User: What chemical problem does this site on 50S ribosomal protein L7ae from Acidaminobacter pose for an antibody Fv?

Target: MNNAFLTLLGFAQKAGKLVAGEDTVHIALKKRKVKLLIVAGDASDNTKDRANQWKASFNVELLDVLDKDTLSQAIGKSNRALIGVVDQGFATQMLKLNRAPETSESEDALVSESPLDADSMEKTGE

Starting Fv: VH: EVQLVESGGGLIQPGGSLRLSCAASGLTISLYGMSWVRQAPGKGLEWVSVIRVLGRKYYADSVKGRFTISRDNSKNTLYLQMNSLRAEDTAVYYCAREGAIGLSWGQGTLVTVSS VL: DIQMTQSPSSLSASVGDRVTITCQASQDINIFLNWYQQKPGKAPKLLIYDASNLETGVPSRFSGSGSGTDFTFTISSLQPEDIATYYCQQERSNPWTFGQGTRLEIK

In silico complex, binder last:
């Protein structure tokens, strides 16, 4: 993630176009105000699961990027794992700045806990 | 049009096992949190289990160690494996999708645990 | 887990009466509280979401209020078709949990 993205986050915060924190973001999502959802890359599994649920339920784009400290400092806060962008203009620019360079990582890297593995452990369950 | 259709309920003796299925159409279940909620005859709704989008599973204390939630994304089907069944597990079992607002419910399937 | 306690467990009222049901959460759930209506043999139906918002197609005689731990559901003028069991449900955190229900009957 480049400095332009963090600078843009700072501008969005100064313009009053961000919401931060789980409850605040959830309320803004339910009001259909959130145009882009950002979750810190080091957020807990529970928080990431919730963010992905919200991406699906509210049909919003999700960026899973950076870390809590970096995101929080860019918006002048602390310990924030979730940010909602409530302005389409900022959301569009942030998505453009976050266009991934080519990466060699497999797009199926998250299939490790398949139902087959869970079923195998369940059948041997003691 | 979204449909959730439960099946696999029936009459079973205490200590027995059943597997419930919930076939989904009009939605891709891997994109949503999926839950089982049960209702004993004449009683209230009781949450049983959920599998979240990233695969994490949660259970009510009353069923931990006996019930296992799972899904087969290729068949778009949610499962509940129920082992060591007890009389108090007698209920209609609903499949539910965790939506933006509240739950979307299936029609339910009856499980009766009786000697 | 967040426990949800409804009062009363059952209620008898006449057509035209104002009916009030309360729901208390064991910890702060902000506004993340839904109300469902369930008629015999049917799956529950969402009436009110986020404490006070009516779902599409729900008659205006239904209303809800509250935040934090204390919530109220009201039918301003009871109709015969409102015979049902009513449930509150929190969606603040997993597991999503329900109140024990309130059975509403007509005198």
């Amino acid at each position: 993630m480049n400095n332009a993205f963090l600078t843009l986050l700072g501008f969005a915060q100064k313009a009053g176009k961000l919401v931060a924190g789980e409850d605040t973001v959830h309320i803004a999502l339910k009001k259909r105000k959130v145009k882009l959802l950002i979750v810190a890359g080091d957020a807990s599994d529970n928080t990431k699961d919730r963010a992905n649920q919200w991406k699906a339920s509210f049909n919003v784009e999700l960026l899973d990027v950076l870390d809590k400290d970096t995101l929080s400092q860019a918006i002048g806060k602390s310990n924030r794992a979730l940010i909602g962008v409530v302005d389409q203009g900022f959301a569009t620019q942030m998505l453009k700045l976050n266009r991934a360079p080519e990466t060699s990582e497999s797009e199926d890297a998250l299939v490790s806990e398949s139902p087959l593995d869970a079923d195998s452990m369940e059948k041997t369950g003691e | 049009e979204v449909q959730l259709v439960e099946s696999g309920g029936g009459l079973i003796q205490p200590g027995g096992s059943l597997r419930l299925s919930c076939a989904a159409s009009g939605l891709t279940i891997s994109l949503y949190g999926m839950s089982w909620v049960r209702q004993a005859p004449g009683k209230g709704l009781e949450w049983v289990s959920v599998i979240r989008v990233l695969g994490r599973k949660y259970y009510a204390d009353s069923v931990k160690g006996r019930f296992t939630i799972s899904r087969d994304n290729s068949k778009n089907t949610l499962y509940l494996q129920m082992n060591s069944l007890r009389a108090e597990d007698t209920a209609v079992y609903y499949c539910a999708r965790e939506g933006a607002i509240g739950l979307s419910w299936g029609q339910g399937t009856l499980v009766t645990v009786s000697s | 887990d967040i426990q949800m306690t409804q009062s009363p467990s059952s209620l008898s009222a006449s057509v035209g009466d104002r009916v009030t049901i309360t729901c208390q959460a064991s910890q702060d759930i902000n506004i993340f509280l839904n109300w469902y209506q369930q008629k015999p043999g049917k799956a529950p139906k969402l009436l009110i979401y986020d404490a006070s918002n009516l779902e599409t197609g729900v008659p205006s005689r239904f209303s809800g209020s509250g935040s934090g731990t204390d919530f109220t559901f009201t039918i301003s003028s009871l109709q015969p078709e409102d015979i049902a069991t009513y449930y509150c449900q929190q969606e603040r955190s997993n597991p999503w949990t329900f109140g024990q229900g309130t059975r509403l009957e007509i005198k």

Model: The site is largely helical and mixes acidic, basic and amide side chains with a few hydrophobic ones. A binder must replace the water it strips from polar groups while fitting the nonpolar surface between them. The structures and binding effects here all come from computation, with nothing measured. Numbering is sequential along the heavy chain (HC), light chain (LC) and target, and the baseline is the best design so far.

User: HC Tyr32 grazes target Gln53, Ala56 and Ser57. What happens to binding in the Y32L mutant?

Model: It likely stays put, so the baseline stands. The pose shifts and leucine brushes only Gln53, suggesting that the ring's marginal contacts contribute little.

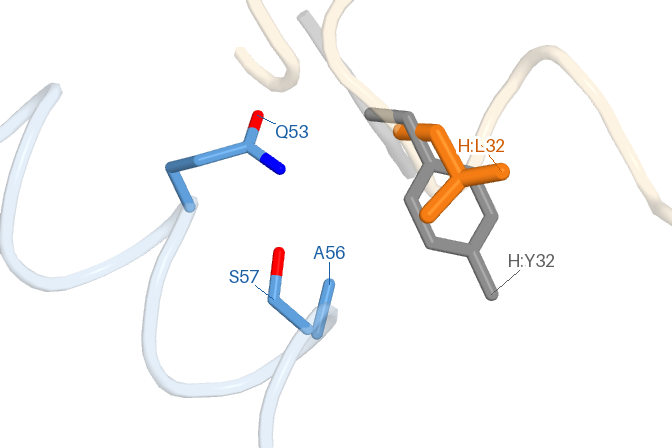
HC Y32L near target Gln53, Ala56 and Ser57, with the old side chain gray, the new one orange and target residues blue. Dashes in these pictures mark polar contacts in a single prediction; only those that persist from model to model count as bonds in the text.

User: HC Val53 rests against target Asn52 and Gln53. Is V53R likely to harm binding?

Model: Yes, it is likely harmful, and valine stays. No reliable pose emerges. A long, charged side chain may fit poorly where a compact one lies against the helix.

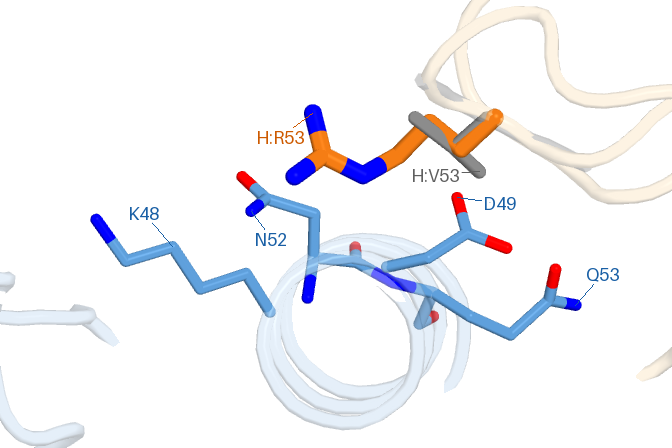
HC V53R, overlaid on the earlier pose, with target Lys48, Asp49, Asn52 and Gln53.

User: HC Ile101, in CDR-H3, has no lasting target contact. How would I101F change engagement?

Model: It is predicted to strengthen engagement greatly, and this mutant becomes the baseline. The pose shifts and Phe101 lies against target Lys30, which also gains a backbone hydrogen bond with HC Ala100 and contact with LC Phe32. HC Tyr58 loses its hydrogen bond to target Asn46. The rings probably help by covering the lysine's hydrocarbon stem, complementing the acidic LC residues that pair with its charge.

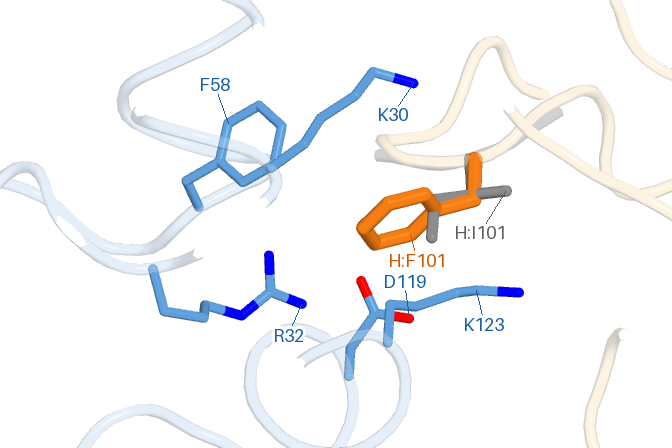
HC I101F, with the old binder overlaid on the new pose, near target Lys30, Phe58 and Lys123.

User: HC Arg56 forms a salt bridge with target Asp45. LC Arg92 forms one with target Asp23 and a backbone hydrogen bond with target Arg50, whose like charge is close. Does HC R56K/LC R92D bind worse than the baseline?

Model: Yes, far worse by prediction, and both changes are dropped. The complex cannot be placed with confidence. Putting an acid beside Asp23 is a plausible cause, but its effect cannot be separated from the lysine's.

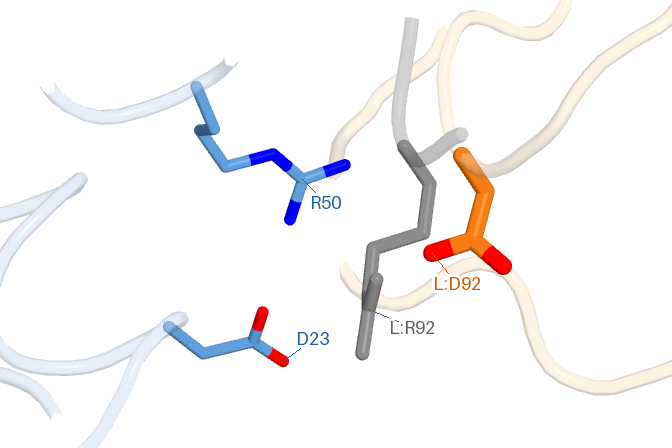
LC R92D, overlaid on the earlier pose, with target Asp23 and Arg50.

User: HC Leu31 skims target Asn52, Gln53 and Ala56, while HC Tyr58 now has no stable contact. What happens to binding with L31V/Y58H?

Model: It likely goes up, and both changes enter the baseline. Val31 settles against Ala56, His58 makes no steady contact, and HC Arg56 gains a salt bridge to target Asp49. The shorter valine may fit more snugly against alanine, though neither change is tested alone.

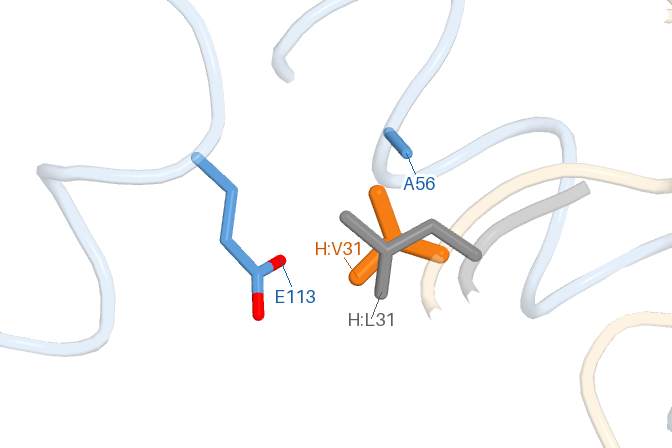
HC L31V with target Ala56 and Glu113.

User: HC Arg56 now leans on target Asp45 and pairs with Asp49, and LC Ser93 just reaches target Arg50. Is HC R56Y/LC S93M likely to be harmful?

Model: No, it is likely neutral, and the baseline is unchanged. Tyr56 touches and hydrogen-bonds to Asp45, while Met93 finds no regular partner. HC Val53 trades its contact with target Asn52 for a backbone hydrogen bond to Asp49. The new hydrogen bonds may offset the lost salt bridge.

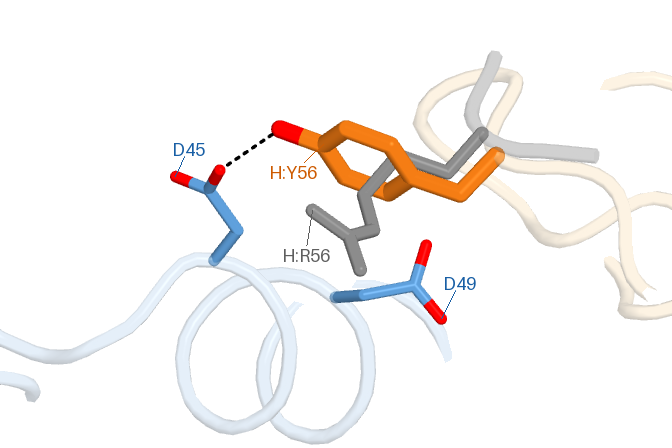
HC R56Y with target Asp45 and Asp49.

User: LC Asn53, in CDR-L2, makes no consistent target contact. How would N53S affect engagement?

Model: The prediction leaves engagement about the same, so asparagine stays. Serine is also out of contact, which probably explains the tolerance. Two contacts lapse elsewhere without evident cost: HC Leu54 with target Asn52, and the salt bridge from HC Arg56 to target Asp49.

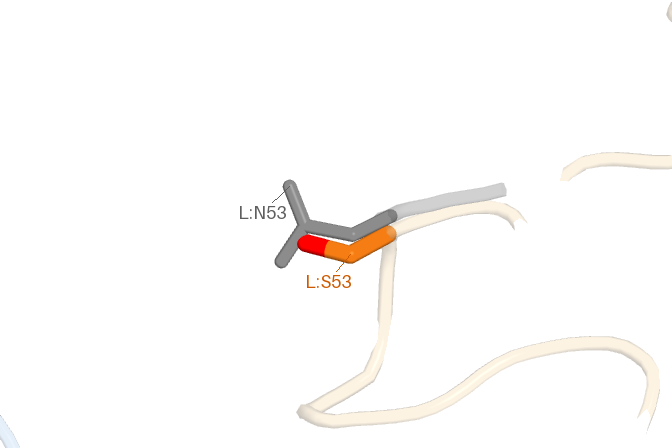
LC N53S, with no target residue close enough to be drawn.

User: HC Phe101 sits against target Lys30 and Lys123, and LC Asp50 forms a salt bridge with Lys30. Is HC F101S/LC D50R a worse binder than the baseline?

Model: Yes, it is expected to bind far worse, and it is discarded. No trustworthy pose is found. Serine removes the ring covering the lysines, and arginine puts a positive charge where Lys30 had an acidic partner. Either or both could be responsible.

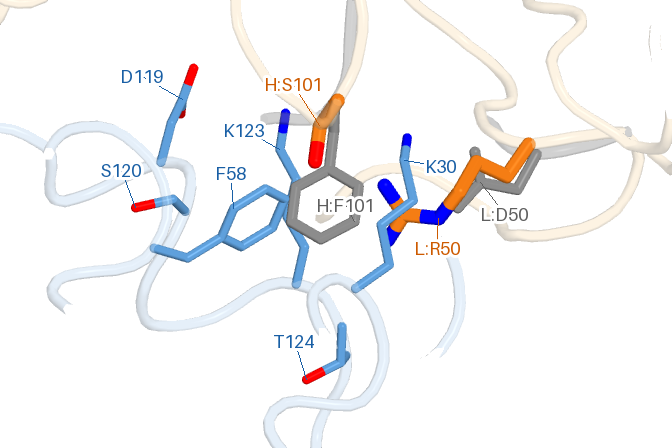
HC F101S/LC D50R, overlaid on the earlier pose, near target Lys30, Phe58 and Lys123.

User: LC Asn30 touches and hydrogen-bonds to target Asp23. What does N30H do to binding?

Model: Binding likely goes down, so asparagine is retained. Histidine keeps both interactions. HC Leu54 loses contact with target Asn52, but that also happens in the neutral LC N53S mutant, so the contacts do not explain the decline.

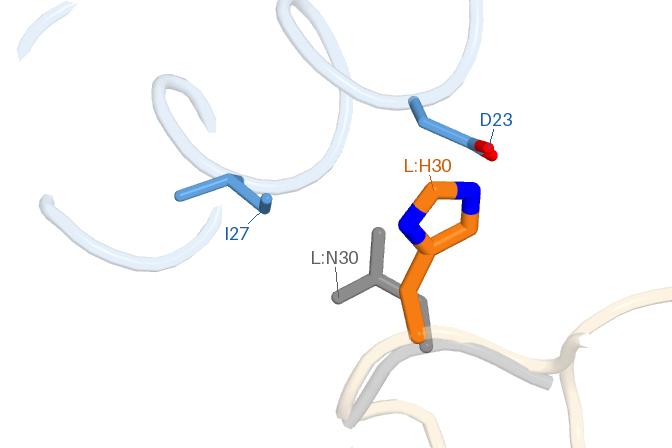
LC N30H with target Asp23 and Ile27.

User: HC Leu27, in CDR-H1, has no persistent contact with the target. Is L27F likely to hurt binding?

Model: No, it is likely neutral, and the baseline holds. Phenylalanine gains no steady contact either, so the extra bulk seems to matter little here.

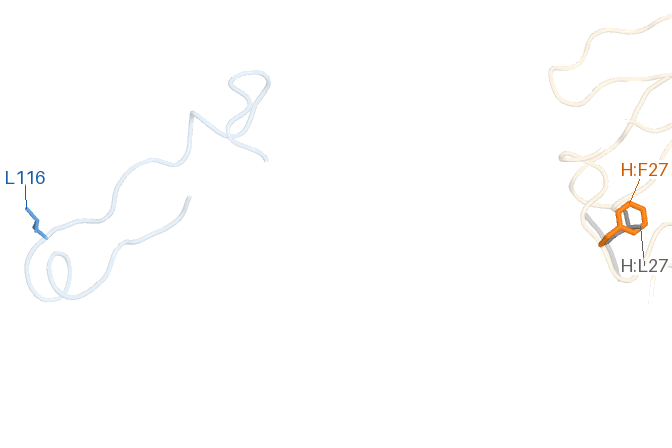
HC L27F with target Leu116.

User: HC Arg52 hydrogen-bonds to target Asn46 and rests on Asp49, while HC Glu98 has a backbone hydrogen bond with target Gln53. How would R52L/E98Y change engagement?

Model: It strengthens the modelled engagement, and the pair joins the baseline. Leu52 still meets Asp49, Tyr98 grazes target Gln53 and Ser57, and HC Arg56 takes over hydrogen bonding to Asn46. HC Gly33 loses its backbone hydrogen bond to Gln53, and HC Leu54 loses its packing and backbone hydrogen bond with Asp49. The contacts alone do not account for the gain. Burying fewer charges may help, but the credit belongs to the pair.

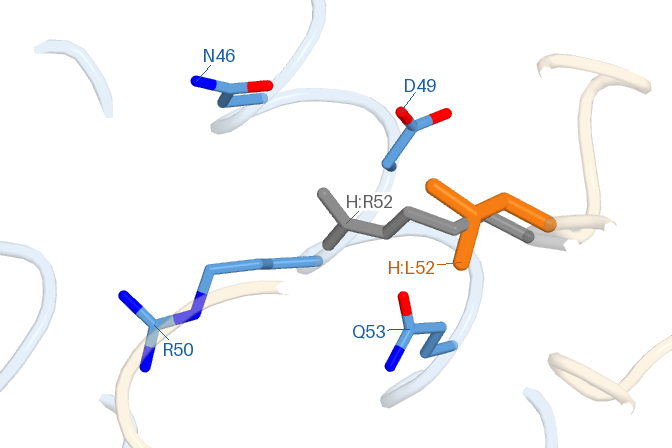
HC R52L with target Asn46, Asp49, Arg50 and Gln53.

User: HC Ala100 nestles against target Ser57 and Phe58, with a backbone hydrogen bond to Lys30, and HC Leu27 still lacks a partner. Does L27F/A100L bind worse than the baseline?

Model: Yes, the predicted binding is far worse, and neither change is kept. Phe27 stays out of contact, while Leu100 keeps alanine's contacts and adds target Ser120. Surrounding contacts rearrange, with LC Phe32 leaving target Lys30 and HC Val53 leaving target Asn52. Since L27F alone is neutral on the previous baseline, leucine is the likelier cause, perhaps by crowding a tight space.

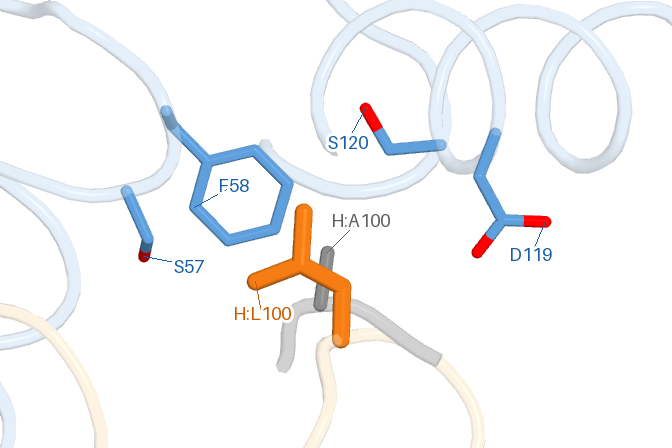
HC A100L with target Ser57, Phe58, Asp119 and Ser120.

User: HC Ile29 has no steady target contact, and HC Ala100 sits as before. What happens to binding with I29F/A100V?

Model: It likely falls sharply, so the baseline remains. Phe29 gains no partner. Val100 keeps the hydrogen bond to target Lys30 and touches Phe58 and Ser120, but loses Ser57. As with leucine, HC Tyr32 moves from target Ala56 to Ser57 and HC Val53 leaves target Asn52. The repeated pattern suggests that position 100 needs a small residue, although I29F may contribute.

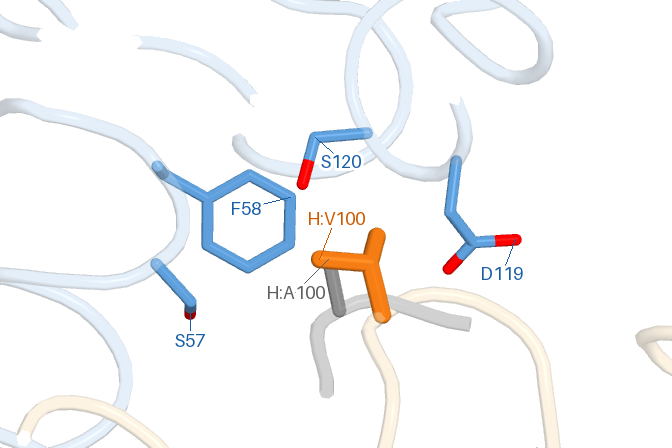
HC A100V with target Ser57, Phe58, Asp119 and Ser120.

User: HC Tyr98 lightly touches target Gln53 and Ser57. LC Arg92 still pairs with target Asp23 and has its backbone hydrogen bond with target Arg50. Is HC Y98N/LC R92M likely to be harmful?

Model: Yes, it is likely very harmful, and it is set aside. Asn98 makes a backbone hydrogen bond with Gln53. Met92 keeps the one with Arg50 but loses Asp23, and LC Phe32 slips off target Lys30. Both mutants that replace Arg92 fare much worse, which points to its salt bridge, though each carries a second change.

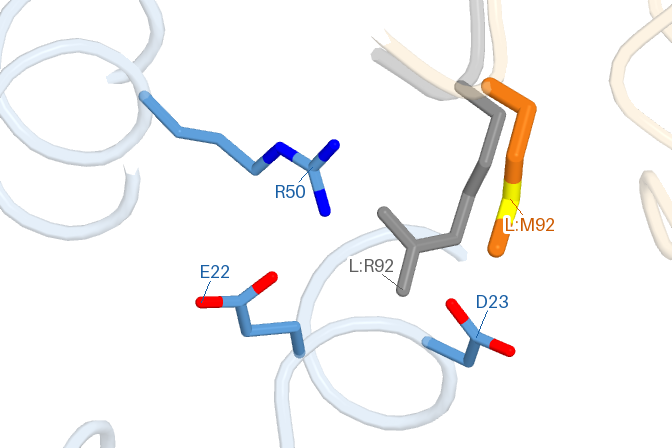
LC R92M with target Glu22, Asp23 and Arg50.

User: Which design comes out best overall?

Model: The one carrying HC L31V/R52L/Y58H/E98Y/I101F with the starting LC. It is predicted to bind far better than the start, with a confidently modelled interface.

Final Fv: VH: EVQLVESGGGLIQPGGSLRLSCAASGLTISVYGMSWVRQAPGKGLEWVSVILVLGRKHYADSVKGRFTISRDNSKNTLYLQMNSLRAEDTAVYYCARYGAFGLSWGQGTLVTVSS VL: DIQMTQSPSSLSASVGDRVTITCQASQDINIFLNWYQQKPGKAPKLLIYDASNLETGVPSRFSGSGSGTDFTFTISSLQPEDIATYYCQQERSNPWTFGQGTRLEIK

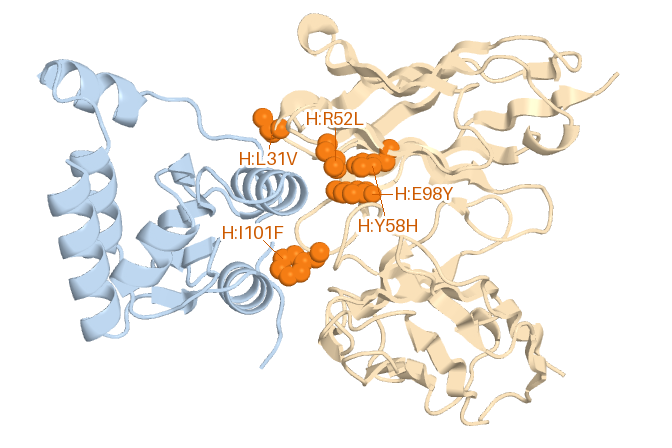
The final complex, with the target pale blue, the binder pale orange and side chains that differ from the start as orange spheres.

User: What does this target want from a binder?

Model: The predictions favor surrounding target Lys30, with aromatic rings at HC 101 and LC 32 against it and acids at LC 50 and 91 pairing with its charge. HC Phe101 has the clearest support from a single change, and it also meets target Lys123, alongside LC Tyr49 and Glu55. At target Asp23, the favored partners are LC Arg92 for a salt bridge and LC Asn30 for a hydrogen bond.

Along the target helix from Asp45 to Phe58, the predictions favor compact nonpolar side chains: HC Val31 at Ala56, HC Val53 at Asn52 and Gln53, and HC Ala100 at Ser57 and Phe58. HC Leu52 rests on Asp49, and HC 56 appears to accept arginine or tyrosine beside Asp45.

They disfavor arginine at HC 53 and histidine at LC 30. On the evidence of paired changes, it also looks best to avoid enlarging HC Ala100, replacing LC Arg92, or stripping Lys30 of its aromatic and acidic partners.